User: What surface does this minibinder cover on L-dopachrome isomerase from Dikarya?

Target: MPFLELLTNATLSREQSKELALSLSKTASEILRKPEALISVRVQANEVLTFAGTHDPCFQLRITSLGNLKPDNTILFSKAFADFLKIKIGVENDRGYIVFSDPGYKGTTGAELWGSKHE

Starting binder: DRLRLLRETPDGRYVAYEDKDGRVYYIVEFPDGTALAVVMDDGERVYMFHKTRALAEAAASRIAGAPIN

Predicted complex (target, then binder):
């Protein structure tokens, strides 16, 4: 049941946004290794958005998913999503935040999650 | 006062630190020299790409208010 929410100041037509949402949905299924039938994508292009104090092209991407957001995975996932956005909307990887949220980790300290066995 | 080393891979390209409040900071260096800084808080992880590892470490230090080294 992954939810993806993309916010960007990149200029896209309504049709381009619809195409991006479908493309991101297919790509998210491949990256997260989850059936596309469980995935929902929201694209908010043409927004007023800043990053590091400027309106230069930027993004925010939030990904909520259960059960597959272990640290080793999300490092690779984040790079794959950032590269996808650079290709699709021309925004540099360092001009945005990617946030992964897994409600199963709520209340778990970073030390408990990342300090555990890394095998 | 300094971030505490939690874990480091043998090649030093993945390193985890903890601040005095239990927040964890991860620095990941990719083969192409770009780097990722990750901050975890209350079930959320924020991924921040940087052009270099030094920039990723600086970003983590600023967020933590404490030096890595």

Advisor: It covers a helix, a neighboring strand and nearby loops. All structures and outcomes here are computed, and none rests on a measurement. Each mutant is made from and compared with the reference, the best design so far.

User: Is this binder improved by G43E?

Advisor: It appears not; predicted binding is about the same. In the binder's fifth strand, glycine makes a backbone hydrogen bond with target D102. Glutamate instead rests against target K106, while binder D42 loses its bond to target G107.

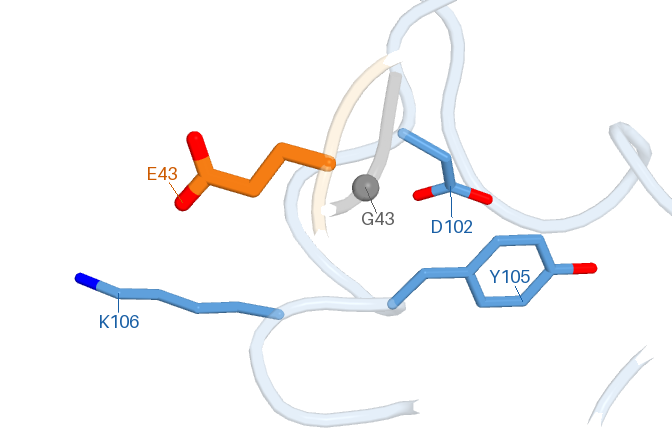
G43E near target D102 and K106, with the old residue gray, the new orange and target residues blue. Throughout, dashed lines are the polar contacts of just the one model drawn; only those that persist from model to model count as bonds in the text.

User: In the model, does F30Y tighten or loosen the complex?

Advisor: Neither, to any clear degree. This third-strand phenylalanine touches target I75 and K79. Tyrosine adds a hydroxyl and keeps only the K79 contact.

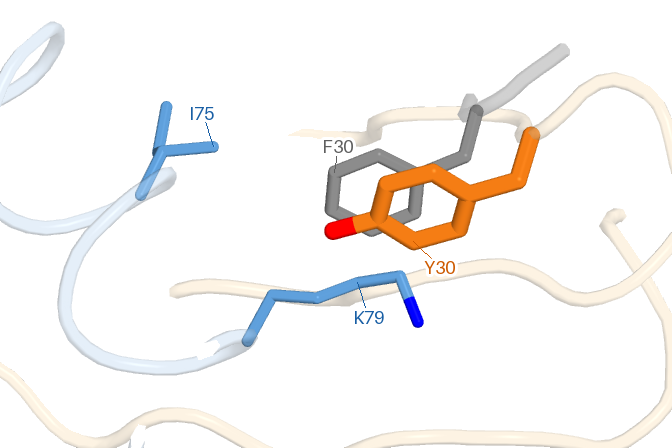
F30Y beside target I75 and K79.

User: If built, would Y47H beat the reference?

Advisor: Most likely, yes, and this predicted gain makes it the reference. Like tyrosine, the fifth-strand histidine pairs with target I98's backbone, hydrogen-bonds to T74 and sits against S78 and F100. It gives up I75 but adds hydrogen bonds to the T74 and I98 backbones. A smaller polar ring may better suit this space between helix and strand.

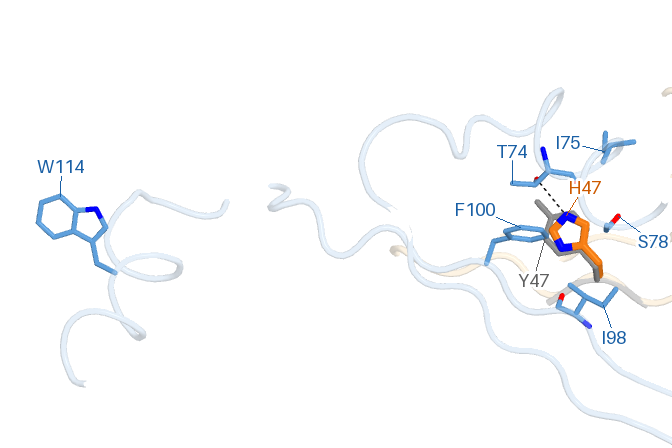
Y47H among target T74, S78, I98 and F100.

User: Does V46W improve the binder?

Advisor: Apparently not; the prediction hardly moves. Valine and tryptophan both reach from the fifth strand to target Y97 and V99, so the extra bulk finds no new partner.

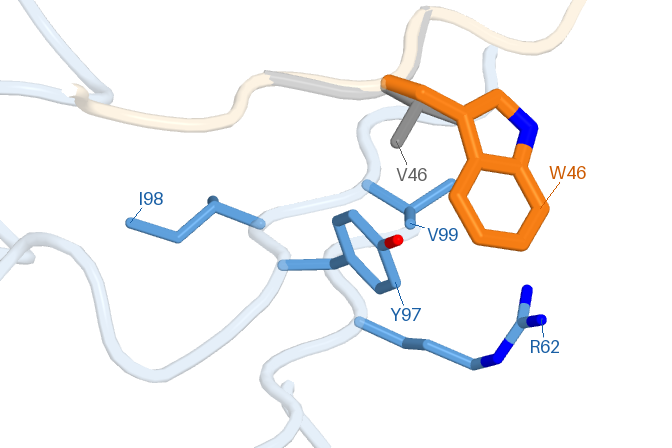
V46W near target Y97 and V99, with the old binder laid onto the new pose.

User: Is the modelled complex tighter or looser with L36G?

Advisor: Far looser. Leucine in the fourth strand leans on target I75, whereas the glycine mutant cannot be placed reliably on the target. Removing the side chain may cost both nonpolar packing and strand stability.

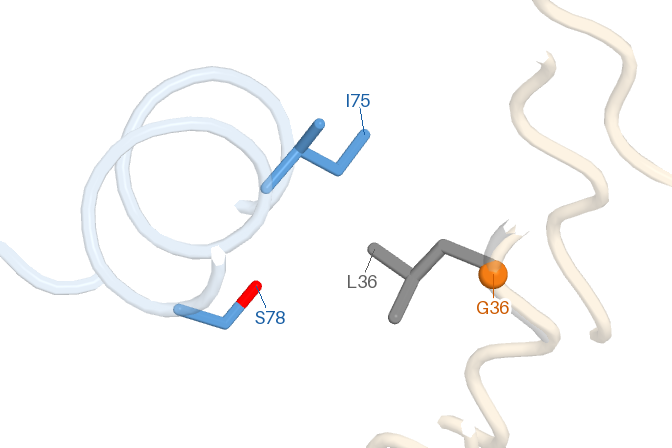
L36G near target I75 and S78, with the mutant laid onto the earlier pose.

User: Would an R7A mutant outdo the reference?

Advisor: Probably not; they are predicted to be even. This first-strand arginine only grazes target D72, and alanine has no lasting contact, so there seems little to lose.

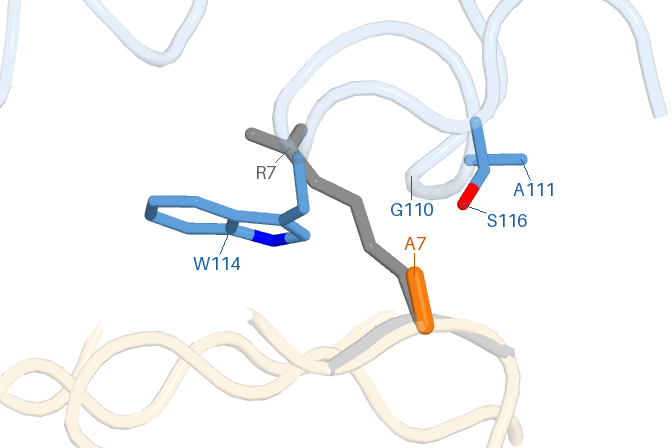
R7A near target W114 and S116, with the old binder laid onto the new pose.

User: Is K20P an improvement?

Advisor: It appears not; computed binding stays level. Neither residue engages the target, and this binder loop seems to tolerate proline's rigidity.

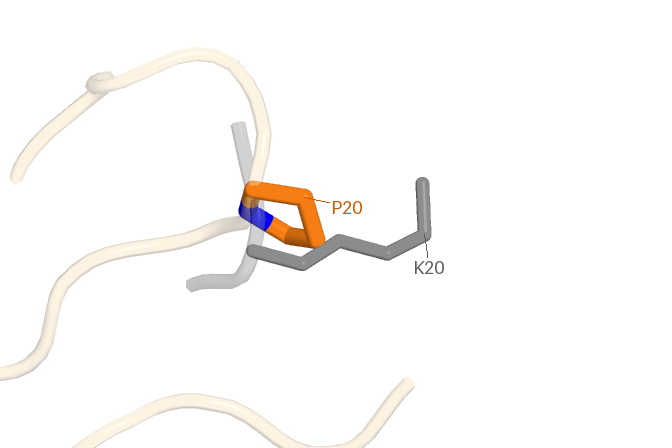
K20P, with no target residue close enough to draw.

User: Does L36M tighten or loosen the modelled complex?

Advisor: Neither. Methionine preserves leucine's contact with target I75 and also reaches S78. Another sizable nonpolar side chain apparently serves equally well, and leucine stays.

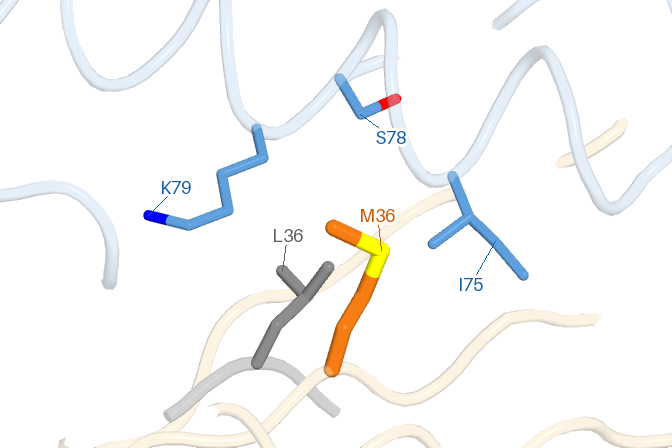
L36M beside target I75, S78 and K79.

User: Assuming R45P were built, would it beat the reference?

Advisor: Probably not; it is predicted to fall short. The fifth-strand arginine hydrogen-bonds to target L69's backbone, touches P71 and pairs backbones with F100. Proline merely brushes target I98, V99 and F100. Its missing amide hydrogen and constrained ring probably disrupt strand pairing; binder G43's bond to target D102 also disappears.

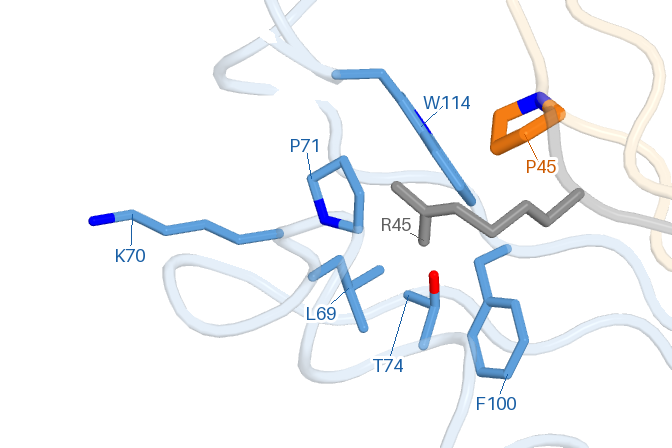
R45P near target L69, P71 and F100.

User: Is the binder improved by R45Q?

Advisor: It appears so, by a large predicted margin, and this becomes the reference. Glutamine keeps the bonds to target L69 and F100. It loses P71, but hydrogen-bonds to T74 and nestles against T74 and F100. A shorter, neutral amide that both donates and accepts hydrogen bonds may fit better here. Elsewhere, binder G22 gains backbone bonds with target G110 and A111, while binder H47 loses some hydrogen bonding, so the effect may not be purely local.

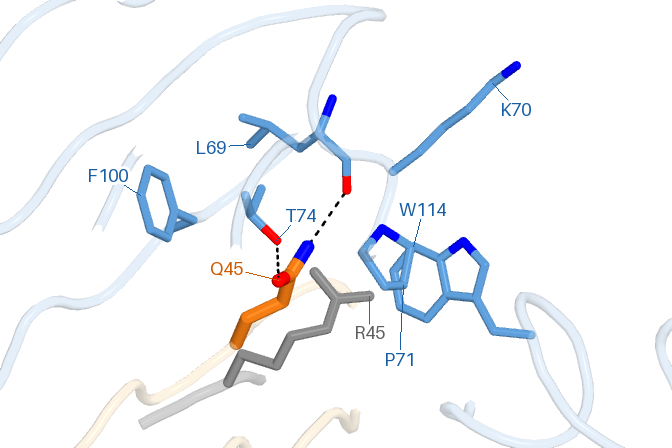
R45Q near target L69, T74 and F100.

User: In the model, does M40F tighten or loosen the complex?

Advisor: It loosens it. The fourth-strand methionine lies against target P71 and W114; phenylalanine meets G110 and L113 instead. Binder G22 and D42 lose backbone bonds to the target, suggesting that the rigid ring fits less easily than a flexible chain.

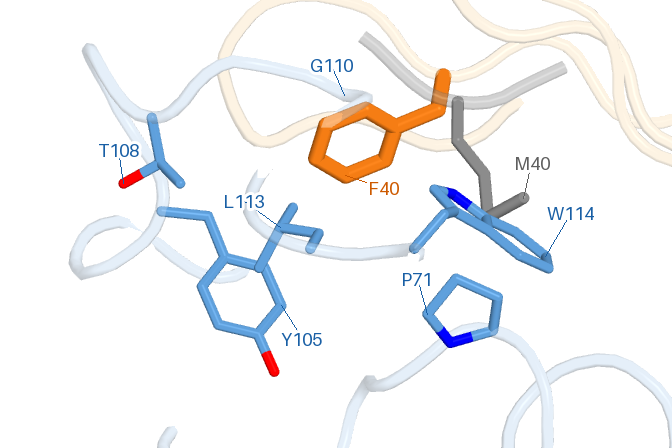
M40F among target P71, G110, L113 and W114.

User: Would L36S bind better than the reference?

Advisor: Probably not; weaker binding is expected. Small, polar serine loses leucine's hold on target I75 and finds no replacement. Together with glycine and methionine, this suggests a need for nonpolar bulk here.

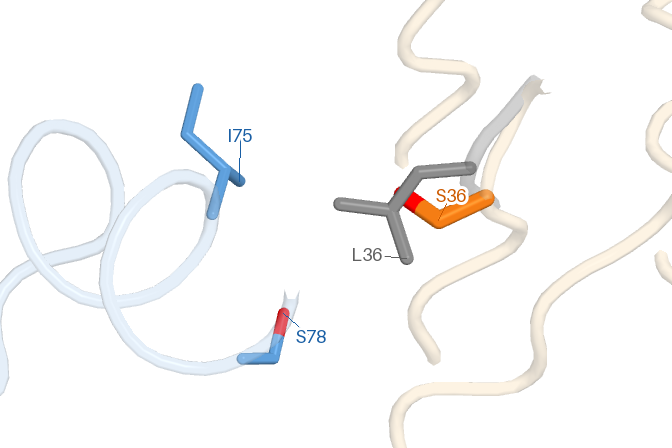
L36S beside target I75 and S78.

User: Does E18D make a better binder?

Advisor: It appears not; the prediction is much the same. The second-strand glutamate touches target A111 and hydrogen-bonds to S116. The shorter aspartate only skims A111, so those bonds seem dispensable.

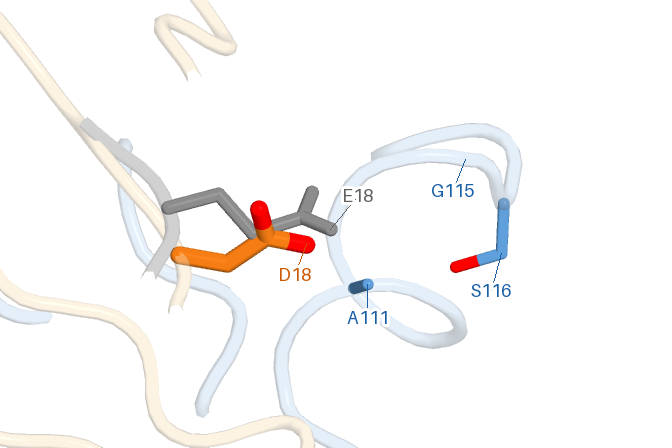
E18D near target A111 and S116.

User: Does E44F tighten or loosen the computed complex?

Advisor: It tightens it, and the swap is carried forward. The fifth-strand glutamate forms a salt bridge with target R62 and touches S101; phenylalanine lies on V99 instead. Covering that nonpolar side chain may be worth more than the charge pair. However, the pose also shifts, bringing binder F30 against target I75 and L76, and binder D32 into a salt bridge with target K79, which may contribute.

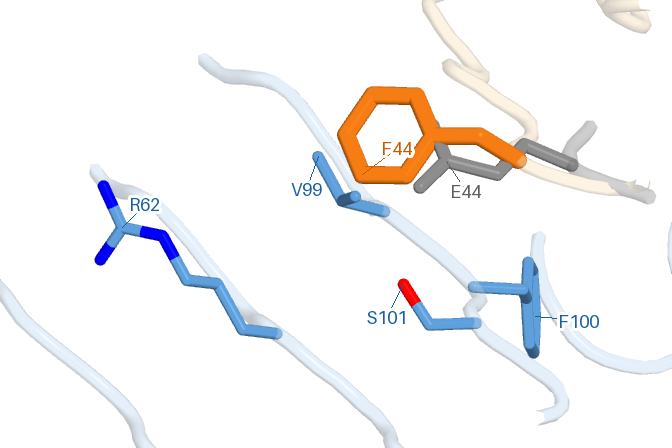
E44F near target R62, V99 and S101.

User: If made, would M48T surpass the reference?

Advisor: Probably not; the model has them even. Both residues meet target Y97 from the fifth strand, so methionine's length seems unnecessary.

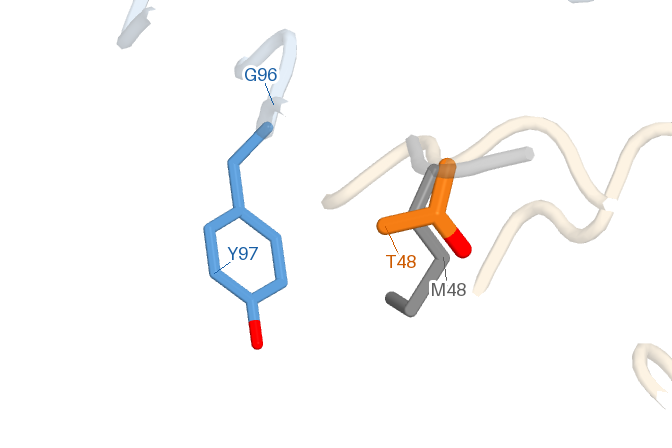
M48T beside target G96 and Y97.

User: Is the binder improved by Y26M?

Advisor: Apparently not; predicted binding holds steady. The third-strand tyrosine touches target P71 and I75. Methionine keeps P71 and trades I75 for W114, plausibly an even exchange of nonpolar contacts.

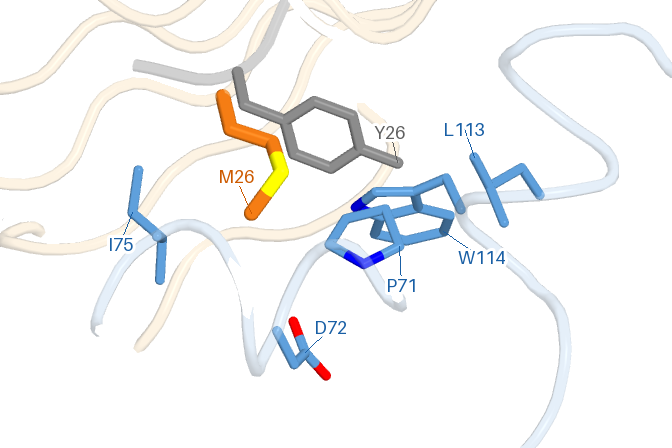
Y26M among target P71, I75 and W114.

User: Is the modelled complex tighter or looser with F49G?

Advisor: Looser. The fifth-strand ring spans target S78, K79, A82 and N93, while glycine scarcely reaches N93, D94 and G96. The pose shifts, and binder Y26 and F30 lose target I75, suggesting that the ring helps seat the binder against the helix.

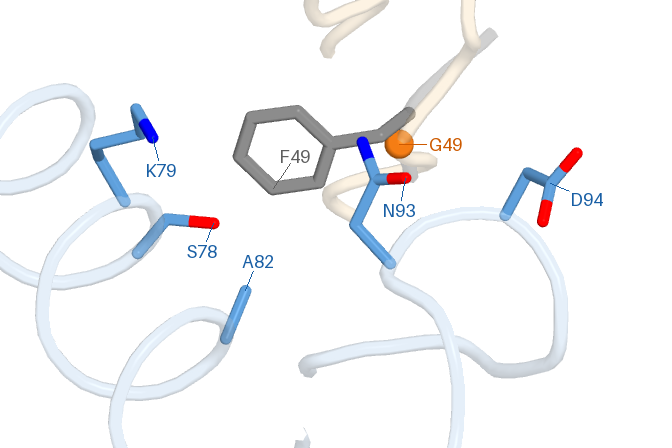
F49G near target S78, K79, A82 and N93.

User: Would E18I, once built, beat the reference?

Advisor: Probably not; it is predicted to bind less well. In this reference, glutamate has no stable target contact. Isoleucine reaches target A111, while binder Y26 loses target I75 and binder F30 loses target L76. Other contacts form, however, so the contacts do not clearly explain the decline.

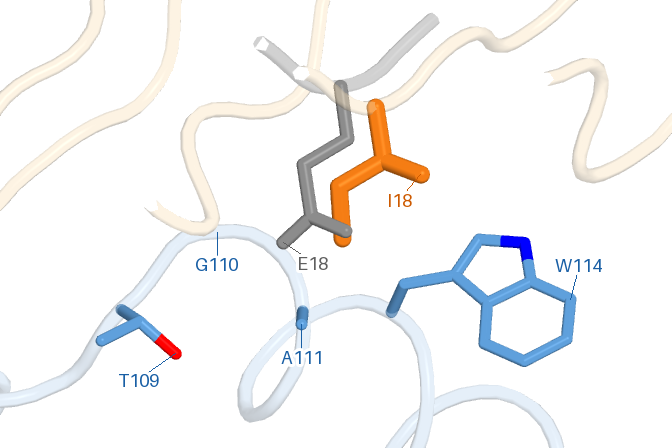
E18I near target G110, A111 and W114.

User: Which design is best overall?

Advisor: The one carrying Y47H, R45Q and E44F. It is predicted to bind far better than the start, with a confidently modelled interface.

Final binder: DRLRLLRETPDGRYVAYEDKDGRVYYIVEFPDGTALAVVMDDGFQVHMFHKTRALAEAAASRIAGAPIN

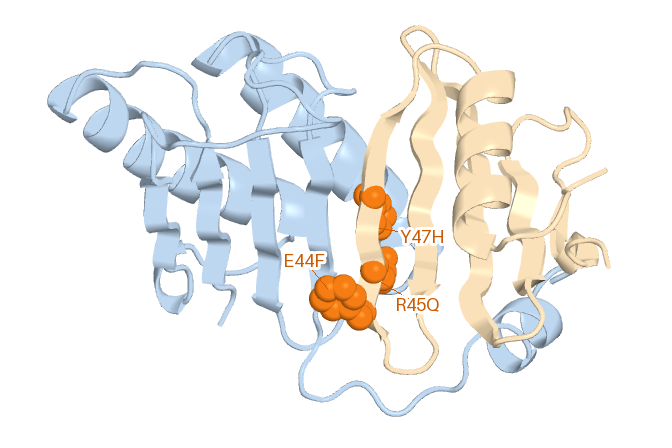
The final complex, with the target pale blue, the binder pale orange and the changed side chains as orange spheres.

User: What does this target want from a binder?

Advisor: The predictions favor a binder strand that pairs with the backbone of target I98 and F100. Along it, they favor moderately sized polar side chains, Q45 and H47, hydrogen-bonding around target T74. Aromatic rings flank them: binder F44 on target V99, and binder F49 against the helix. Binder Y14, Y26, V28 and F30 cover target I75.

They also favor nonpolar bulk at binder position 36 and flexible methionine at 40, while positions 26, 46 and 48 tolerate the alternatives tried. The swaps to avoid are proline at 45, glycine or serine at 36, glycine at 49, phenylalanine at 40 and isoleucine at 18.